Minibinder mutations against a Bifidobacterium IrrE N-terminal-like domain-containing protein

This site posed a mixed chemical problem: a binder had to cover hydrophobic side chains, satisfy exposed backbone groups along a strand and loop, and accommodate several nearby arginines. The target was an IrrE N-terminal-like domain-containing protein from Bifidobacterium, and the starting binder was a 67-residue helical miniprotein with an acidic tail. All structures were computed, and every outcome was a prediction from a modelled interface, not a measurement.

Target sequence: MTPTRAHDLPVLRGLSYGAMRHVVDNLDIEVRSAILPHGYYGLYDDVRKLILIHRNMTYTMKRCTLAHELIHWVYGDNTCRGTMGARMEHRTRRETATLLLDPVEYASAENIYEGDAALIALELDVTEQVVKDYQALVLDRRQYV

Starting binder: SEYLKALEGLSPENQELVLTIAKRIWRDSKDKDQFKSYEEFLESMVPFFKTIAELDAGDDGDDDDDQ

Modelled complex:
Amino acid sequence: MTPTRAHDLPVLRGLSYGAMRHVVDNLDIEVRSAILPHGYYGLYDDVRKLILIHRNMTYTMKRCTLAHELIHWVYGDNTCRGTMGARMEHRTRRETATLLLDPVEYASAENIYEGDAALIALELDVTEQVVKDYQALVLDRRQYV
Amino acid sequence: SEYLKALEGLSPENQELVLTIAKRIWRDSKDKDQFKSYEEFLESMVPFFKTIAELDAGDDGDDDDDQ
């Protein structure tokens, strides 16, 4: 009944993939499972407000992929070429890592595992890529060139 | 060809969807040298086209569940 702003995401951190799907069902975005082309874990179509998640992935992969595609939805991303496309993916990777990782929990895991991205990822139930993106794009704050 | 048969099984809306996605993938692909032509690339997309047909059949796509 009451519309929600399309750019406001609920808290997804700590939710299982199934729980994320139930929360997303209340948003103006459609999520479907499909067999995606080789090399694609997820796809976002802005014209139809549709997210496709590849069917044969671990739940950890599905969680991270869904978060990534939701960021594209929040920003209304169209497919872009060249430099604009790279900036969109850089932002999306940073925002995905920020969405999925709590700074306090991350700092604790980083201290325990001495910065090992694979072990941190296992502890925090995210992909190693999400951890690497957090380290490089959130913590490092190095200029993107 | 199998990709033409798969496309004929889709609604016009889903035909447009999958062809738009295929163009995006081809444009951005580093894998163009694996294919002799765009048509050969479209044949590799047949499994994707078939799963999209499930959307037309009313499949809610909610069969992925965890506990």

Every mutation was made in the binder. Each candidate was built on and compared with the current lead, initially the starting design.

1. The first candidate combined p.Thr51Phe and p.Asp63Leu. Thr51, in helix 3, lay against target Ala34 and Ile35 and hydrogen-bonded to the Ile35 backbone, while Asp63 in the tail grazed target Ser33. Predicted affinity fell sharply. No reliable bound structure emerged, so the lost hydroxyl and lost charge were only possible causes.

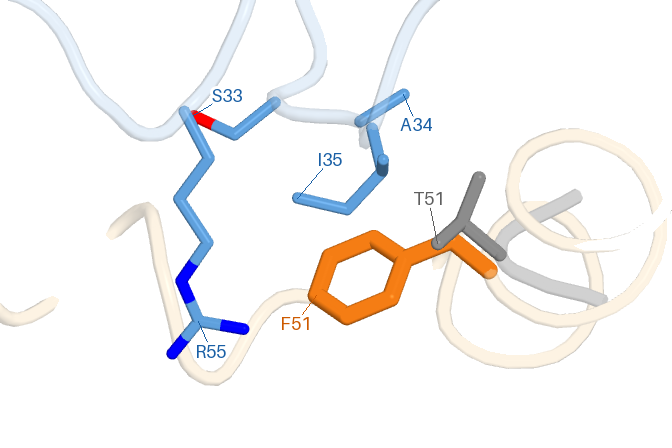
The p.Thr51Phe site beside target Ser33, Ala34, Ile35 and Arg55, with the old side chain gray, the new one orange and target residues blue. Only one of the repeated predictions is pictured each time, with dashes for its possible hydrogen bonds; the description keeps to bonds found in a majority of the models.

2. Next, p.Ile25Pro accompanied p.Thr51Val. Ile25, in helix 2, rested on target Pro37 and Tyr40, and Thr51 bonded to the target backbone. Predicted affinity fell, and the binder could not be placed with confidence. Proline can disrupt a helix and valine lacks threonine's hydroxyl, so either might have contributed.

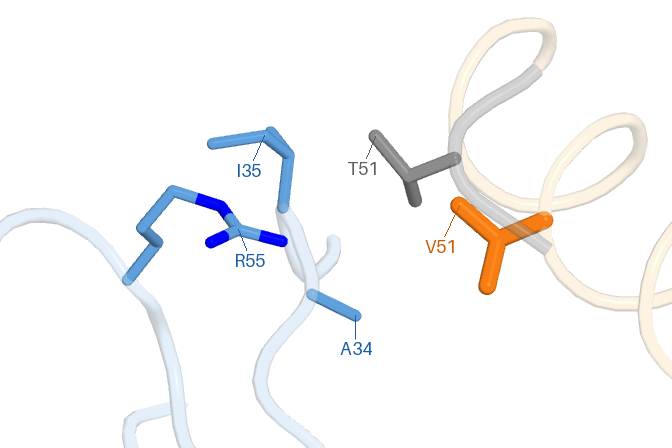
The p.Thr51Val site with target Ala34, Ile35 and Arg55.

3. This candidate carried p.Leu17Arg, p.Ile52Phe, p.Asp65Asn and p.Asp66Ala. Leu17 in helix 2 contacted target Arg48 and Leu50, and Ile52 in helix 3 brushed target Ala34 and Leu52. The Asp65 backbone bonded to target Tyr59, and Asp66 to target Ser16, Tyr17 and Gly18. A large fall in predicted affinity followed. The pose was uncertain, but repulsion from target Arg48 and weaker tail anchoring were plausible costs.

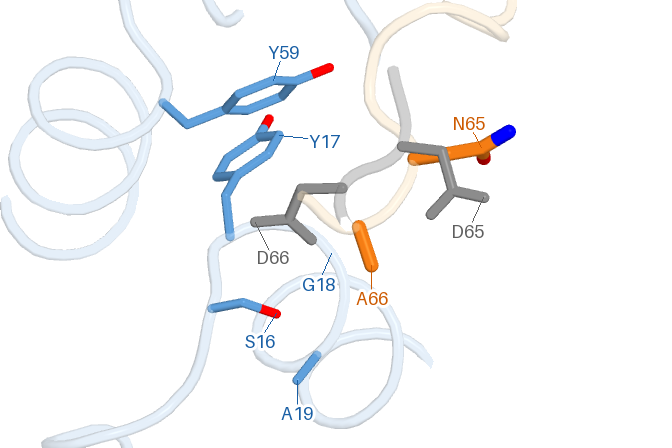
Mutations p.Asp66Ala and p.Asp65Asn near target Ser16, Tyr17, Gly18 and Tyr59.

4. Here p.Leu17Arg joined p.Arg24Val, p.Phe48Tyr and p.Asp66Ile. Leu17 and Asp66 had the contacts just described. Arg24 in helix 2 bonded to target Thr79 and the Tyr44 backbone, while Phe48 in helix 3 covered target Ile35, Leu36, Pro37 and Leu52. Predicted affinity fell. Without a dependable pose, lost hydrogen bonds could not be distinguished from the possible cost of adding polar groups to hydrophobic contacts.

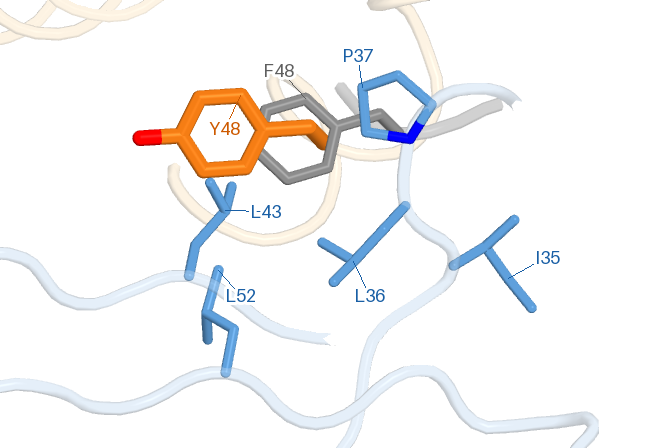
The p.Phe48Tyr site among target Ile35, Leu36, Pro37, Leu43 and Leu52.

5. Mutations p.Phe48Trp and p.Asp60Glu enlarged the ring on that hydrophobic patch and lengthened a tail residue with no consistent target partner. The pair lowered predicted affinity. No convincing complex was modelled; tryptophan may have fitted poorly, although it was not tested alone.

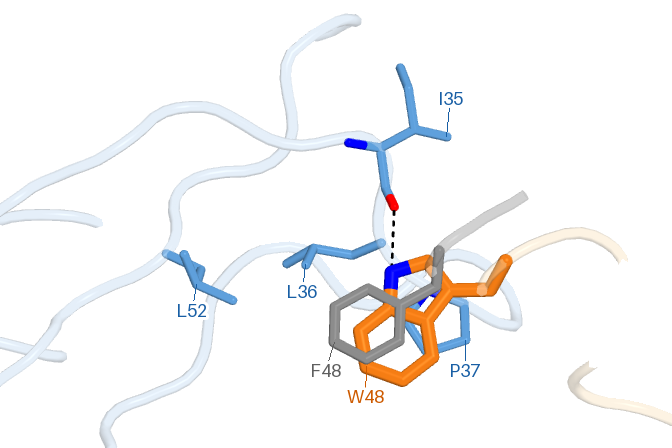
The p.Phe48Trp site with target Ile35, Leu36, Pro37 and Leu52.

6. The next set was p.Ile21Tyr, p.Thr51Phe, p.Leu55Gln and p.Asp66His. Ile21 in helix 2 skimmed target Leu43 and Leu52, Leu55 in helix 3 leaned on target Arg32, and Thr51 and Asp66 bonded to the target backbone. Predicted affinity fell, and the binder shifted. Tyr21 bonded to target Asp45, and Phe51 lay across target Ser33 to Ile35 and Arg55. However, Gln55 and His66 found no steady partners, and binder Glu54 lost its salt bridge to target Arg55. These losses apparently outweighed the gains, which included a bridge from binder Asp28 to target Arg81.

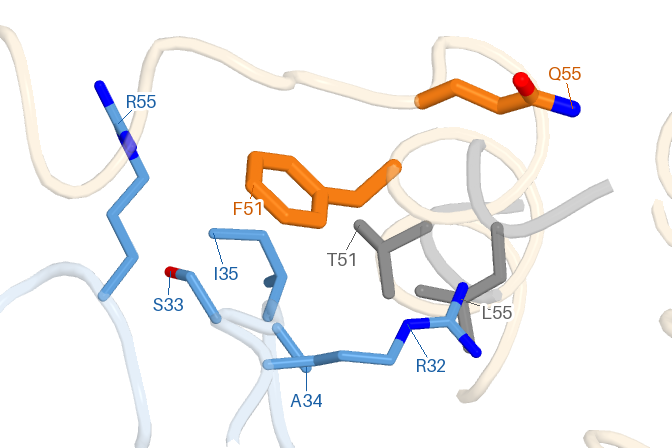
Mutations p.Thr51Phe and p.Leu55Gln beside target Arg32 to Ile35 and Arg55.

7. A single mutation, p.Thr51Ser, removed a methyl group from the residue bonded to the target Ile35 backbone. Predicted affinity rose, and this candidate became the current lead. Ser51 kept that hydrogen bond and the packing against target Ala34 and Ile35. The contacts did not explain the gain, though a smaller side chain might have positioned its hydroxyl more easily.

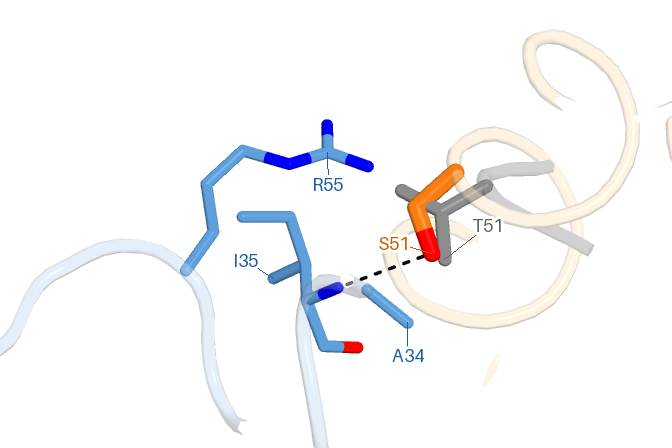
The p.Thr51Ser site with target Ala34, Ile35 and Arg55.

8. The Ser51 lead received p.Glu16Gln, p.Ile21Pro, p.Glu54Trp and p.Gln67Ile. In that lead, Glu16 in helix 2 only grazed target Arg48, Ile21 brushed target Leu43 and Leu52, Glu54 paired with target Arg55, and Gln67 had no steady partner. The result was a fall in predicted affinity. Pro21 packed against target Leu52, but the other new residues made only glancing contacts. The missing salt bridge and a proline within helix 2 were likely liabilities.

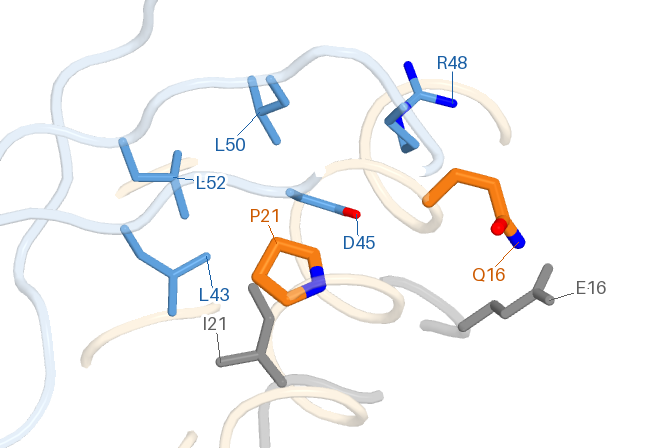
Mutations p.Ile21Pro and p.Glu16Gln near target Leu43, Asp45, Arg48, Leu50 and Leu52.

9. This candidate combined p.Pro47Lys in helix 3 with p.Gly61Asp, p.Asp64Asn and p.Asp66His in the tail. All the old residues touched the target lightly: Pro47 at Ile35, Gly61 at Ser33, Asp64 at Gly18, Arg21 and Tyr59, and Asp66 at Ser16 and Tyr59. Predicted affinity fell steeply, leaving no trustworthy pose. Such faint contacts did not account for the drop; altered backbone shape or charge may have mattered.

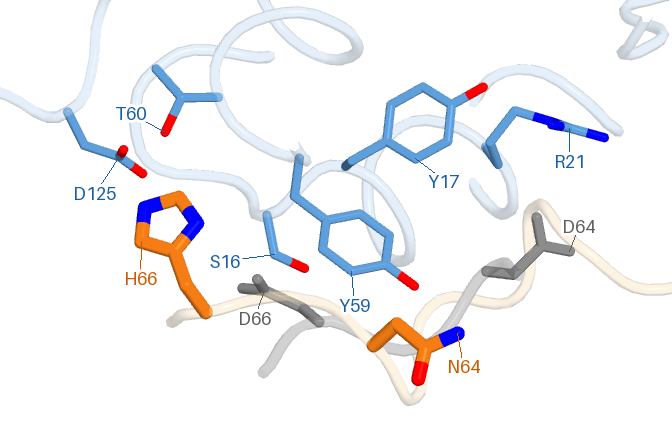
Mutations p.Asp66His and p.Asp64Asn, overlaid on the earlier design's pose, near target Ser16, Tyr17, Arg21 and Tyr59.

10. In helix 2, p.Leu17Phe and p.Ile25Gln replaced the leucine against target Arg48 and Leu50 and the isoleucine against target Pro37 and Tyr40. Predicted affinity held about steady, and the lead was kept. Phe17 instead met target Asp45 and Leu52, and Gln25 bonded to the target His38 backbone. Binder Asp60 gained a salt bridge to target Arg32, while binder Phe48 lost its packing against target Leu52, suggesting that gains and losses cancelled.

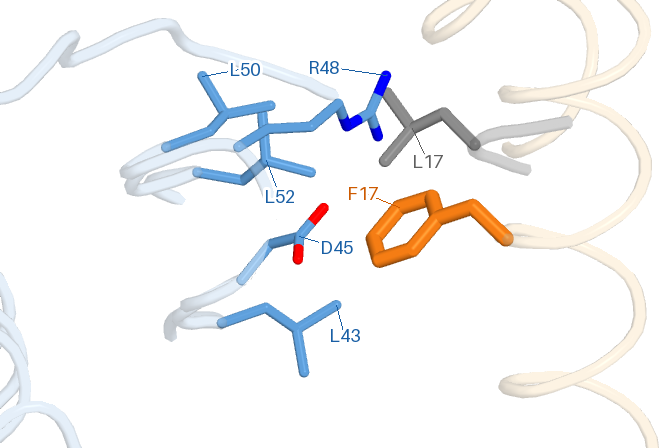
The p.Leu17Phe site with target Leu43, Asp45, Arg48, Leu50 and Leu52.

11. Mutation p.Asp65Pro changed a tail residue that brushed target Tyr59. Predicted affinity hardly moved, so it was not adopted. Pro65 settled against that tyrosine and binder Asp64 gained a bond to the target Gly18 backbone, but these extra contacts brought no evident benefit.

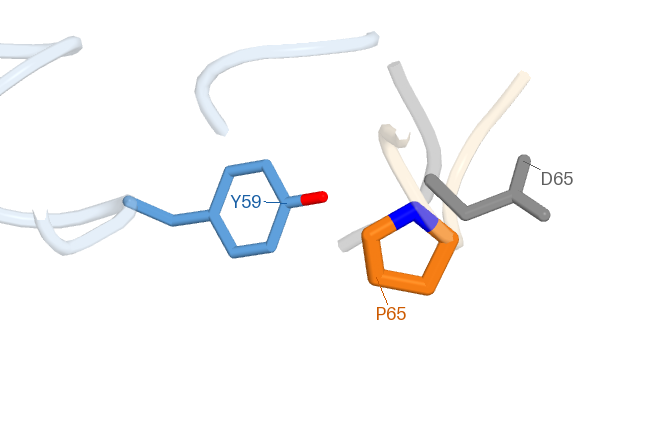
The p.Asp65Pro site beside target Tyr59.

12. Together, p.Asp63Ala and p.Asp64Ala removed two tail charges. In the current lead, Asp63 hydrogen-bonded to target Tyr59, and Asp64 skimmed target Gly18, Arg21 and Tyr59. Predicted affinity was essentially unchanged, and the lead stayed. Ala63 rested on target Arg21, Ala64 made no lasting contact, and binder Asp59 reached target Ser33. The tail seemed able to compensate by rearranging.

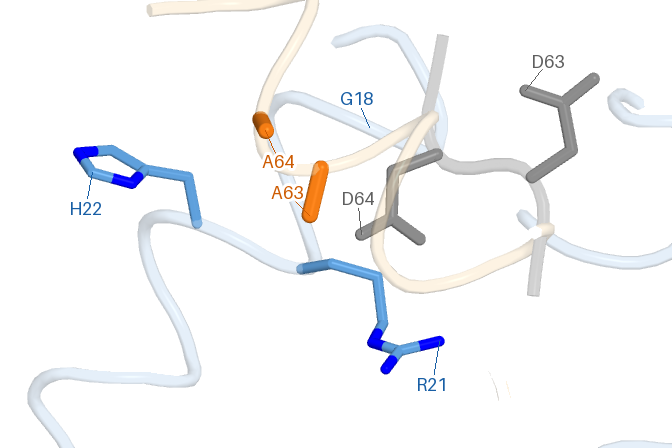
Mutations p.Asp63Ala and p.Asp64Ala near target Gly18, Arg21 and His22, with the old binder overlaid on the new pose.

13. Next came p.Thr20Asp, p.Ser51Phe, p.Glu54Ile and p.Gln67Met. Thr20 in helix 2 grazed target Arg48, Ser51 bonded to target Ile35, Glu54 paired with target Arg55, and Gln67 lacked a stable contact. Predicted affinity stayed roughly level, and none was carried forward. Asp20 formed a salt bridge with target Arg48 and Phe51 covered target Ser33 to Ile35 and Arg55, perhaps offsetting the polar bonds lost at positions 51 and 54. Position 51 could therefore hold a ring in some settings.

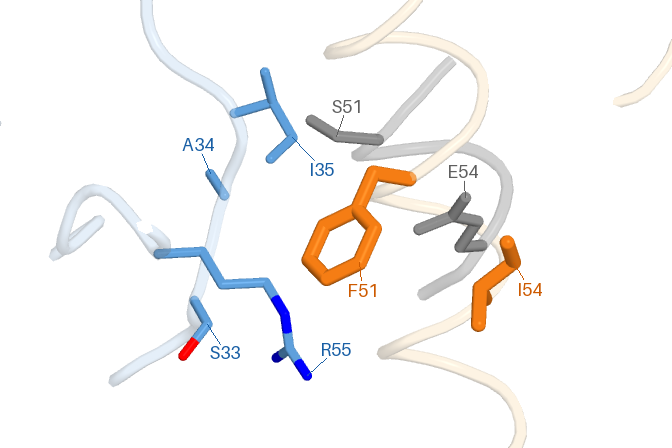
Mutations p.Ser51Phe and p.Glu54Ile with target Ser33, Ala34, Ile35 and Arg55.

14. Mutations p.Thr20Ser and p.Asp64Ala trimmed residues with marginal contacts, Thr20 to target Arg48 and Asp64 to target Gly18, Arg21 and Tyr59. A rise in predicted affinity made this the current lead. Ser20 still only grazed target Arg48 and Ala64 had no steady partner, so the contacts offered no explanation, and neither mutation could be credited alone.

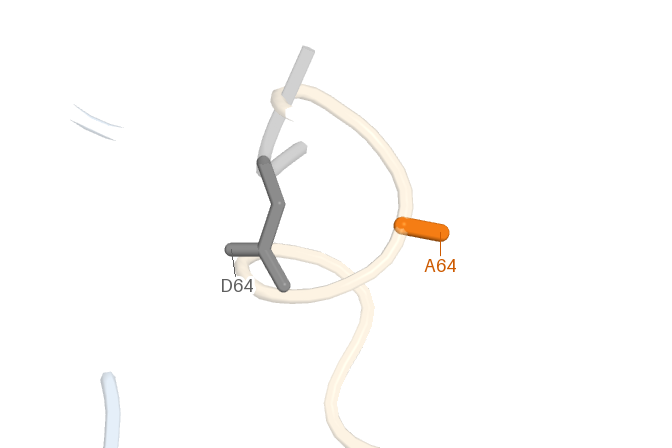
The p.Asp64Ala site, with the old binder overlaid on the new pose and no target residue near enough to draw.

15. Alone, p.Phe48Met replaced the ring that now lay on target Ala34, Ile35, Leu36 and Leu52. There was little change in predicted affinity, and Phe48 was retained. Met48 packed only against target Ile35, suggesting that a flexible hydrophobic side chain could serve here despite covering less.

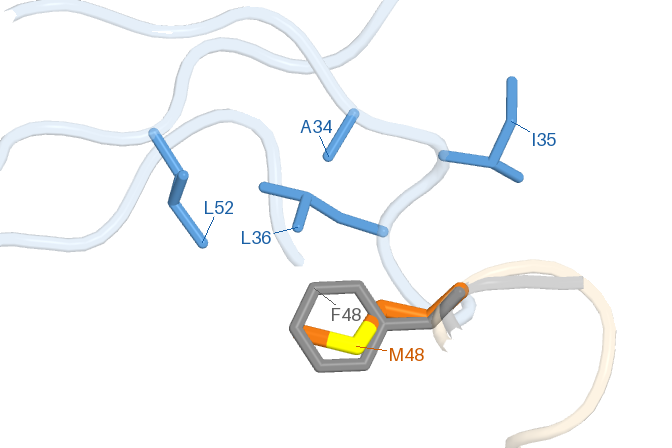
The p.Phe48Met site with target Ala34, Ile35, Leu36 and Leu52.

16. This candidate carried p.Gly9Pro, p.Gln15Leu, p.Leu55Trp and p.Asp66Asn. Gly9 in a loop and Gln15 in helix 2 had no regular target contact. Leu55 leaned on target Arg32, while Asp66 bonded to the target Gly18 backbone and touched target Tyr59. Predicted affinity rose, and all four were kept. Trp55 spanned target Arg32 and Leu52 and bonded to the target Ser33 backbone. Pro9 and Leu15 stayed off the interface, and Asn66 merely brushed target His22. Binder Asp60 gained a backbone bond to target Arg55, and binder Arg27 no longer crowded the like charge of target Arg81. Tryptophan's broad ring and NH donor offered a plausible explanation, but its effect was not isolated.

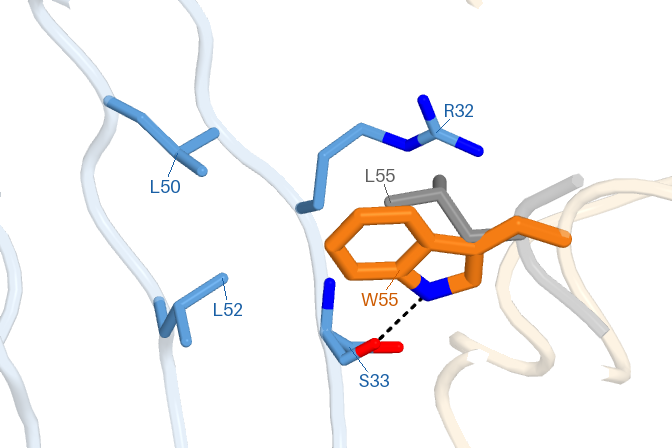
The p.Leu55Trp site with target Arg32, Ser33, Leu50 and Leu52.

Candidate 16 was the best overall, with a confidently modelled interface and predicted affinity far above the start. It carried p.Gly9Pro, p.Gln15Leu, p.Thr20Ser, p.Thr51Ser, p.Leu55Trp, p.Asp64Ala and p.Asp66Asn.

Final binder: SEYLKALEPLSPENLELVLSIAKRIWRDSKDKDQFKSYEEFLESMVPFFKSIAEWDAGDDGDDADNQ

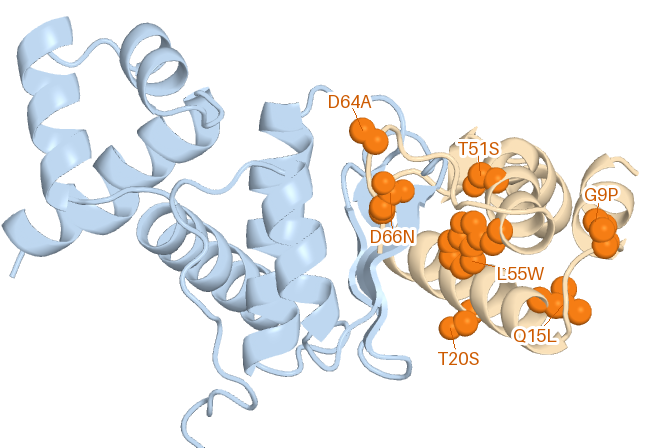
The final complex, with the target pale blue, the binder pale orange and side chains that differ from the start as orange spheres.

The predictions favored a binder whose helix 3 both covered the target from Arg32 to Pro37 and bonded to its backbone. Serine at binder position 51 was the only gain isolated by a single mutation. The best design paired it with tryptophan at 55, glutamate at 54 facing target Arg55, and hydrophobic residues at 45 and 48, where phenylalanine and methionine at 48 performed alike.

On helix 2, the favored design kept hydrophobic Leu17 and Ile25, Glu16 beside target Arg48, and Arg24 bonded to the target Tyr44 backbone. Its tail used Asp60 and Asp62 to pair with target Arg21, with Asp62 also reaching target Lys62, while positions 63 to 65 could give up their charge. The predictions argued against proline at 21 or 25, arginine at 17, and tyrosine or tryptophan at 48, although each was seen only alongside other mutations.